# Substitutions in a minibinder against the Tir chaperone

The binder covers an exposed β-strand of the Tir chaperone from Citrobacter freundii, together with neighbouring loops and hydrophobic helical surface. All structures and binding changes described here are computed, and none is confirmed by measurement.

Target sequence: MSSRSELLLERFAEKIGIGTISFNENRLCSFVIDEIYYISLSDTNDEYMMIYGVCGKFPTDNPNFALEILNANLWFRENGGPYLCYESGAQSLLLALRFPLDDVTPEKLENEIEVVVKSMENLYLVLHNQGITLENEHMKIEEISSNDNKHYYAGR

Starting binder, 65 residues: FSPYTSLALFFPTKEEALALMNNKEDILEREDISDYLTIFYKETTIFTVFYKGGLWYLSWRPKNQ

Each mutant is compared with the reference, the best design up to that point. Substitutions are always in the binder, and target residues are labelled as such.

## 1. Leu7Ile and Phe10Ile

In the binder's first strand, Leu7 touches target Phe31 and Ile33, and Phe10 touches target Ser30, Phe31 and Tyr38. The mutant is predicted to bind far more strongly than the starting design. Ile7 keeps only target Phe31, while Ile10 adds target Val32 and a backbone hydrogen bond to target Ser30. The β-branched side chains may favor strand pairing, and both are carried forward.

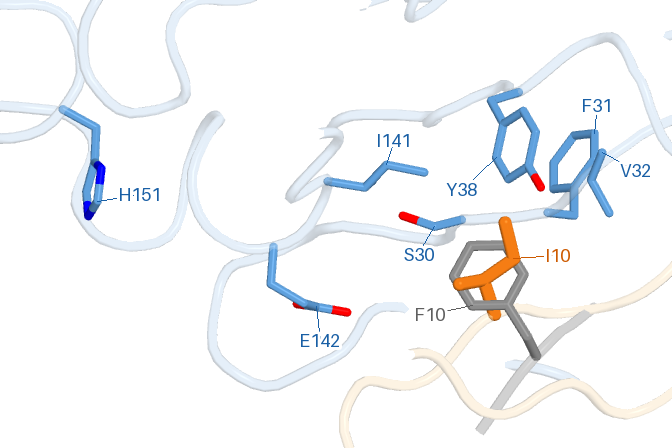
Phe10Ile beside target Ser30, Phe31, Val32 and Tyr38, with the old side chain gray, the new one orange and target residues blue. Dashes in these pictures mark polar contacts in a single prediction; the discussion ignores those that don't recur across predictions.

## 2. Ala8Phe and Lys52Tyr

Ala8 pairs its backbone with target Val32, whereas Lys52, in the fourth strand, has no steady contact. Together, the substitutions produce a large loss in predicted binding. The binder cannot be placed reliably, perhaps because a ring at position 8 crowds the paired strands.

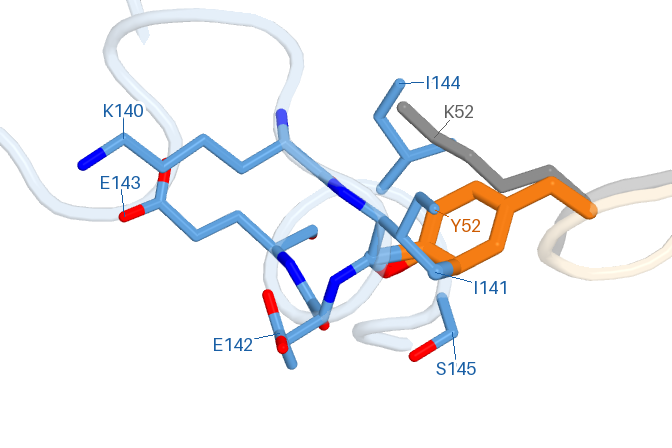
Lys52Tyr near target Lys140 to Ser145, with the old binder laid onto the new pose.

## 3. Ile7Trp and Pro12Lys

Ile7 rests on target Phe31, and the loop residue Pro12 has no lasting partner. When the pair is modelled, the complex is stabilized. Trp7 spans target Phe12, Ile16, Phe31 and Ile33, and Lys12 meets target Glu142. Wider hydrophobic coverage, complementary charge or both may contribute. This mutant becomes the reference.

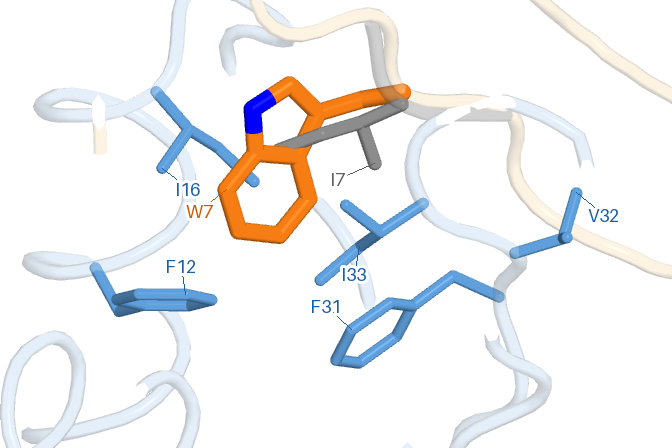
Ile7Trp among target Phe12, Ile16, Phe31 and Ile33.

## 4. Ser6Lys and Lys12Asn

Ser6, just before the first strand, hydrogen-bonds to target Asp34, and Lys12 touches target Glu142. The pair appears inconsequential for predicted binding. Lys6 forms a salt bridge with target Glu35, and Asn12 moves to target Tyr152. The bridge may be too exposed to add much, or be offset by contacts lost elsewhere.

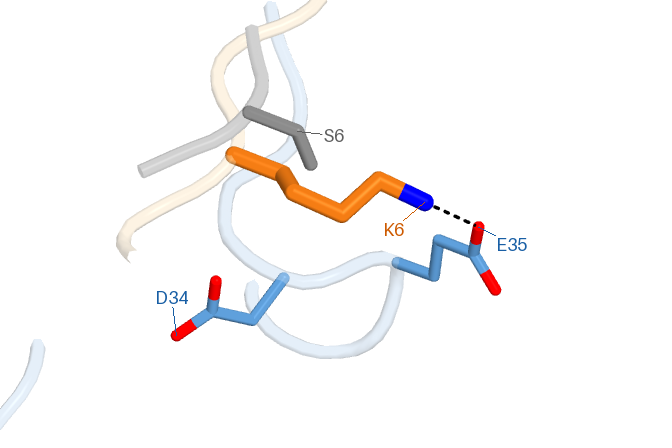
Ser6Lys beside target Asp34 and Glu35.

## 5. Trp7Ile and Leu58Ile

Trp7 covers the hydrophobic patch around target Phe31, and Leu58, in the fifth strand, lies against target Ile18. Should both substitutions be made, recognition is expected to deteriorate. Ile7 retains only target Ile16 and Phe31, and Ile58 scarcely reaches target Ile18, so looser packing is a plausible cause.

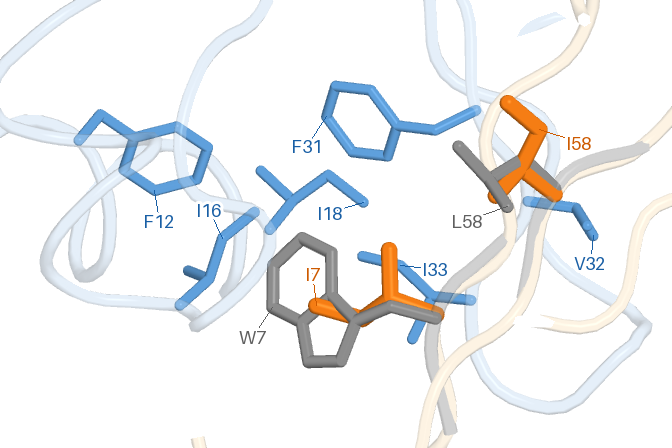
Trp7Ile and Leu58Ile with target Phe12, Ile16, Ile18 and Phe31.

## 6. Trp7Ile and Lys12Asn

Trp7 occupies the same patch, and Lys12 adjoins target Glu142. In the model, this mutant behaves much like the reference. Asn12 hydrogen-bonds to target Lys140 and Glu143, while binder Phe1 gains target Phe12 and Ile16, possibly compensating for the smaller Ile7.

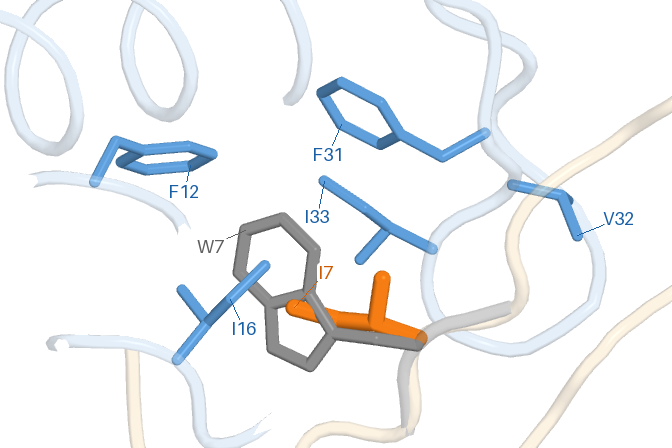
Trp7Ile among target Phe12, Ile16, Phe31 and Ile33.

## 7. Ser6Lys and Trp7Ile

Ser6 bonds to target Asp34 through backbone and side chain, and Trp7 covers target Phe31 and its neighbours. The predictions suggest that the mutant binds less strongly than the reference. Lys6 keeps only the backbone bonds, without a salt bridge, and Ile7 covers less surface. Each substitution is tolerated alongside Lys12Asn, so small losses may add up here.

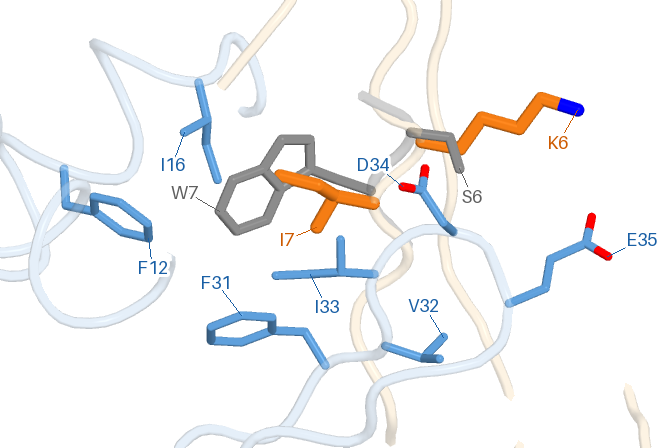
Ser6Lys and Trp7Ile with target Ile16, Phe31, Asp34 and Glu35.

## 8. Thr5Ser and Lys24His

Both positions lie in loops, Thr5 grazing target Ile33 and Asp34, and Lys24 target Thr20. Introduced into the reference, the pair produces no net change in computed binding. Ser5 remains peripheral, while His24 contacts target Thr20 and bonds to the backbone of target Ile18, apparently to little effect.

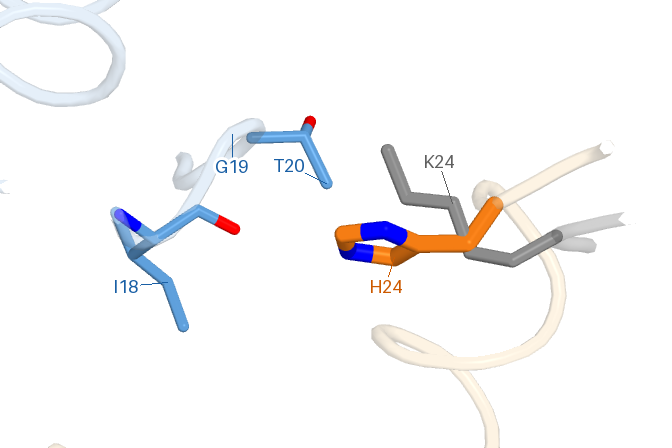
Lys24His beside target Ile18, Gly19 and Thr20.

## 9. Lys12Asn and Asn23Ser

Lys12 touches target Glu142, and the helical Asn23 has no steady partner. With both replaced, the modelled complex is essentially unaffected. Asn12 bonds to the backbone of target Ile141, and Ser23 brushes target Thr20. One peripheral contact probably stands in for another.

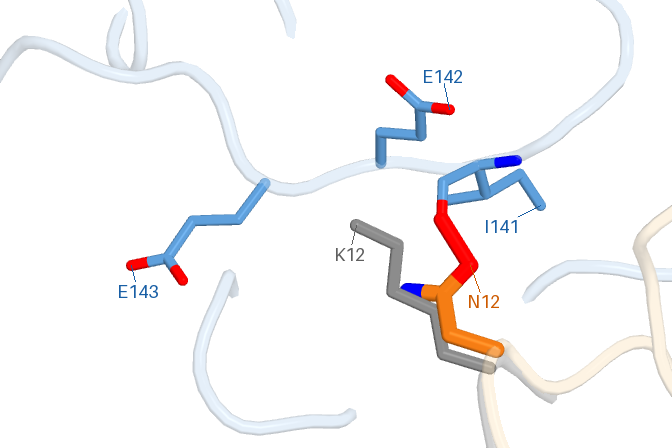
Lys12Asn beside target Ile141, Glu142 and Glu143.

## 10. Thr5Lys and Trp60Leu

Thr5 skims target Ile33 and Asp34. Trp60, in the fifth strand, covers target Ile16, Gly17 and Ile18 and hydrogen-bonds to the backbone of the first. The pair appears highly detrimental to predicted binding. Lys5 gains a backbone bond to target Asp34, but Leu60 keeps only target Ile18, and binder Phe1 leaves target Glu114. Losing the indole's broad face and hydrogen-bond donor probably contributes.

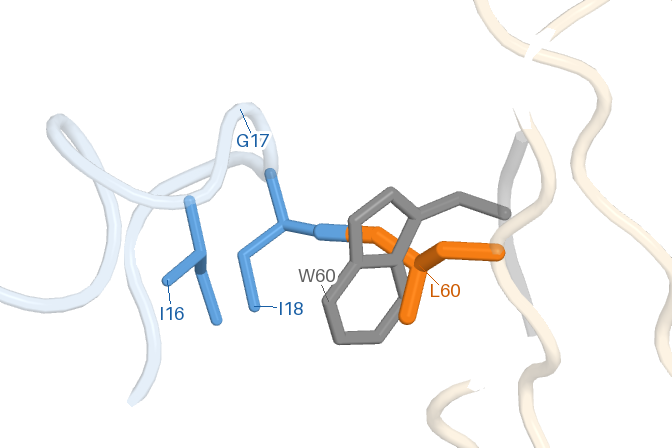
Trp60Leu beside target Ile16, Gly17 and Ile18.

## 11. Lys12His and Lys24Leu

Lys12 meets target Glu142, and Lys24 lightly contacts target Thr20. Should both be replaced, recognition is predicted to deteriorate sharply. Leu24 reaches target Ile18, but His12 finds no stable partner, and binder Ile10 loses its backbone bond to target Ser30. Strand pairing may suffer, though the contacts do not show why.

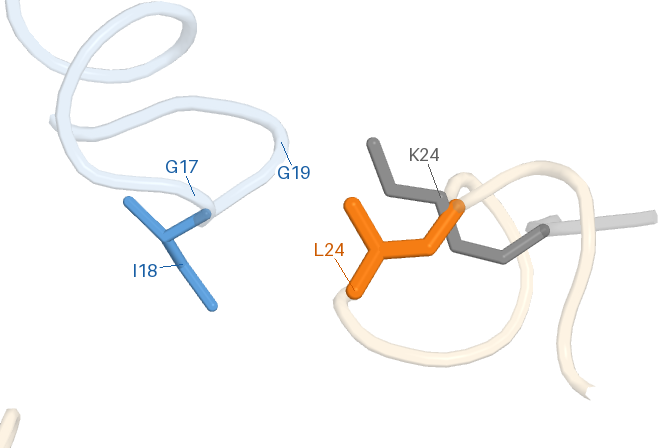
Lys24Leu near target Gly17, Ile18 and Gly19, with the old binder laid onto the new pose.

## 12. Phe1Val and Leu55Trp

The N-terminal Phe1 nestles against target Ile33, Glu110, Ile113, Glu114 and Val117, and Leu55, in the fifth strand, against target His138 and Met139. The mutant behaves as a severely compromised binder in the model. Val1 disengages, Trp55 contacts target Met139, Glu142 and Glu143, and the pose shifts. Valine may be too short to anchor the terminus, or tryptophan may displace the binder.

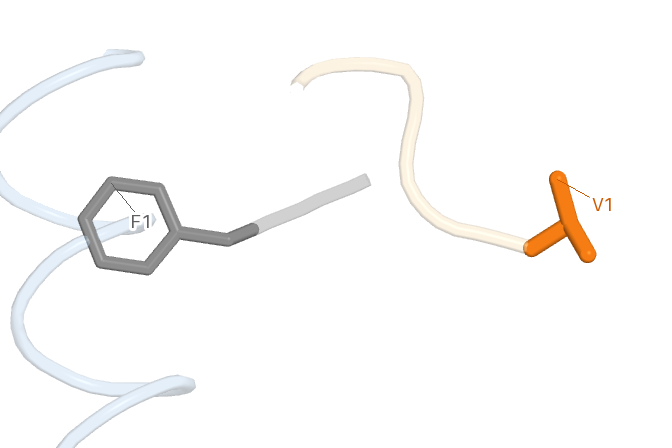
Phe1Val, with the old binder laid onto the new pose and no target residue close enough to draw.

## 13. Ala8Phe and Trp60Tyr

Ala8 pairs with target Val32, and Trp60 covers target Ile16 to Ile18. This mutant is predicted to bind far less strongly than the reference. No dependable pose emerges. Both Ala8Phe mutants share this result, which suggests crowding, although neither isolates the substitution.

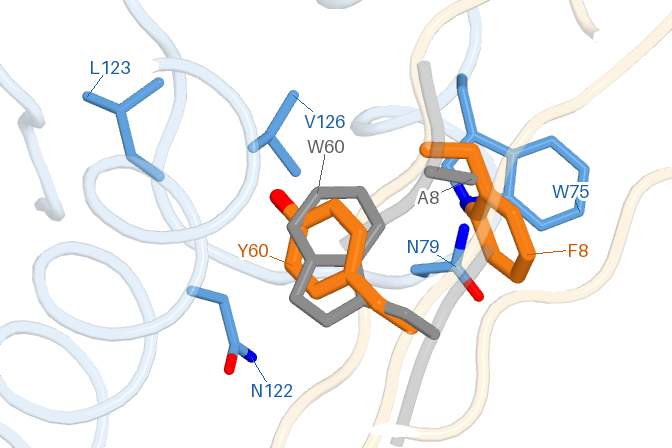
Ala8Phe and Trp60Tyr near target Trp75, Asn79 and Leu123, with the old binder laid onto the new pose.

## 14. Leu9Tyr and Ile10Tyr

Leu9 contacts target Ile18 and Ile21, while Ile10 lies along target Ser30 to Val32, Tyr38 and Ile141. The two tyrosines produce a large loss in computed binding. The binder's placement becomes uncertain, plausibly because the paired strands cannot accommodate bulky, polar-tipped rings.

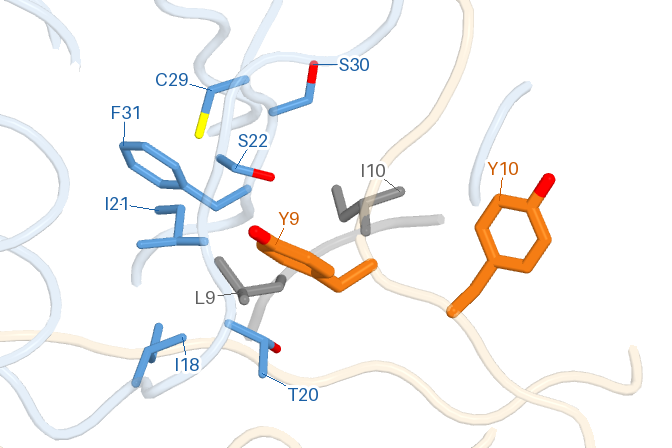
Leu9Tyr and Ile10Tyr with target Ile18, Ile21, Ser30 and Phe31.

## 15. Trp7Ile and Lys42Ser

Trp7 spans the patch around target Phe31, and the loop residue Lys42 has no steady contact in the reference. When the pair is modelled, the complex is slightly stabilized. Ile7 touches target Ile16 and Phe31, binder Phe1 again gains target Phe12 and Ile16, and Ser42 stays unengaged. The other Trp7Ile mutants rearrange similarly, so these contacts do not explain the gain. This mutant becomes the reference.

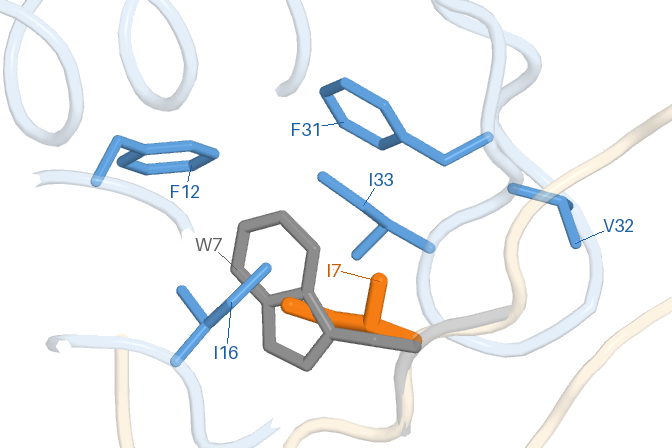
Trp7Ile among target Phe12, Ile16, Phe31 and Ile33.

## 16. Ser6Lys and Lys12Asn

Ser6 now holds target Asp34 through its backbone alone, and Lys12 touches target Glu142. The pair appears to matter little for predicted binding. Lys6 preserves the backbone bonds, and Asn12 touches target Lys140 and bonds to target Glu142, probably an even exchange.

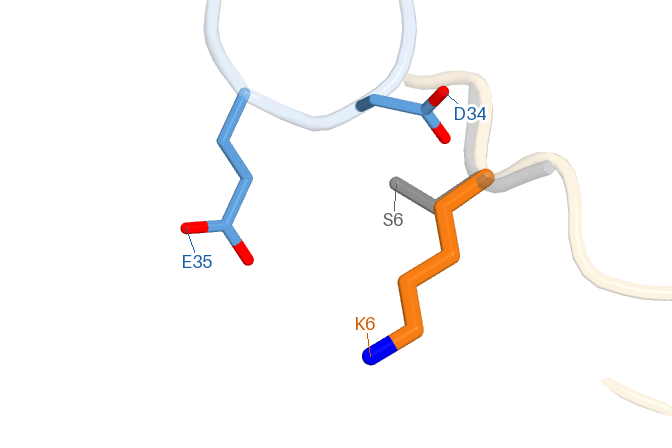
Ser6Lys beside target Asp34 and Glu35.

## What the predictions favor

Mutant 15 is the best design overall and is predicted to bind far better than the start. It carries Leu7Ile, Phe10Ile, Pro12Lys and Lys42Ser.

Final sequence: FSPYTSIALIFKTKEEALALMNNKEDILEREDISDYLTIFYSETTIFTVFYKGGLWYLSWRPKNQ

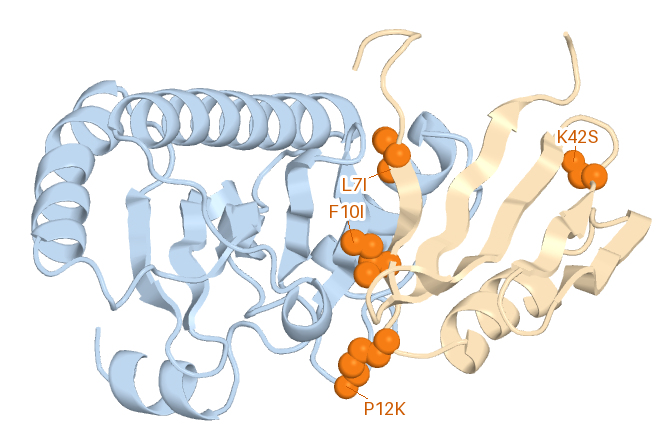
The final complex, with the target pale blue, the binder pale orange and side chains that differ from the start as orange spheres.

The predictions favor a binder whose backbone at positions 6, 8 and 10 pairs with target Asp34, Val32 and Ser30, with a small residue at 8 and aliphatic ones at 9 and 10. Around this strand they favor hydrophobic cover: Phe1 against the target helices, isoleucine or tryptophan at 7 on target Phe31, Leu55 on target Met139, Leu58 on target Ile18, and Trp60 across target Ile16 to Ile18. At the rim, lysine or asparagine serves at binder position 12, and lysine or histidine at 24.

Because the substitutions come in pairs, individual preferences remain inferences. With that caution, the predictions disfavor aromatic rings at binder positions 8 to 10, smaller side chains at 1 and 60, extra bulk at 55, and His12 combined with Leu24.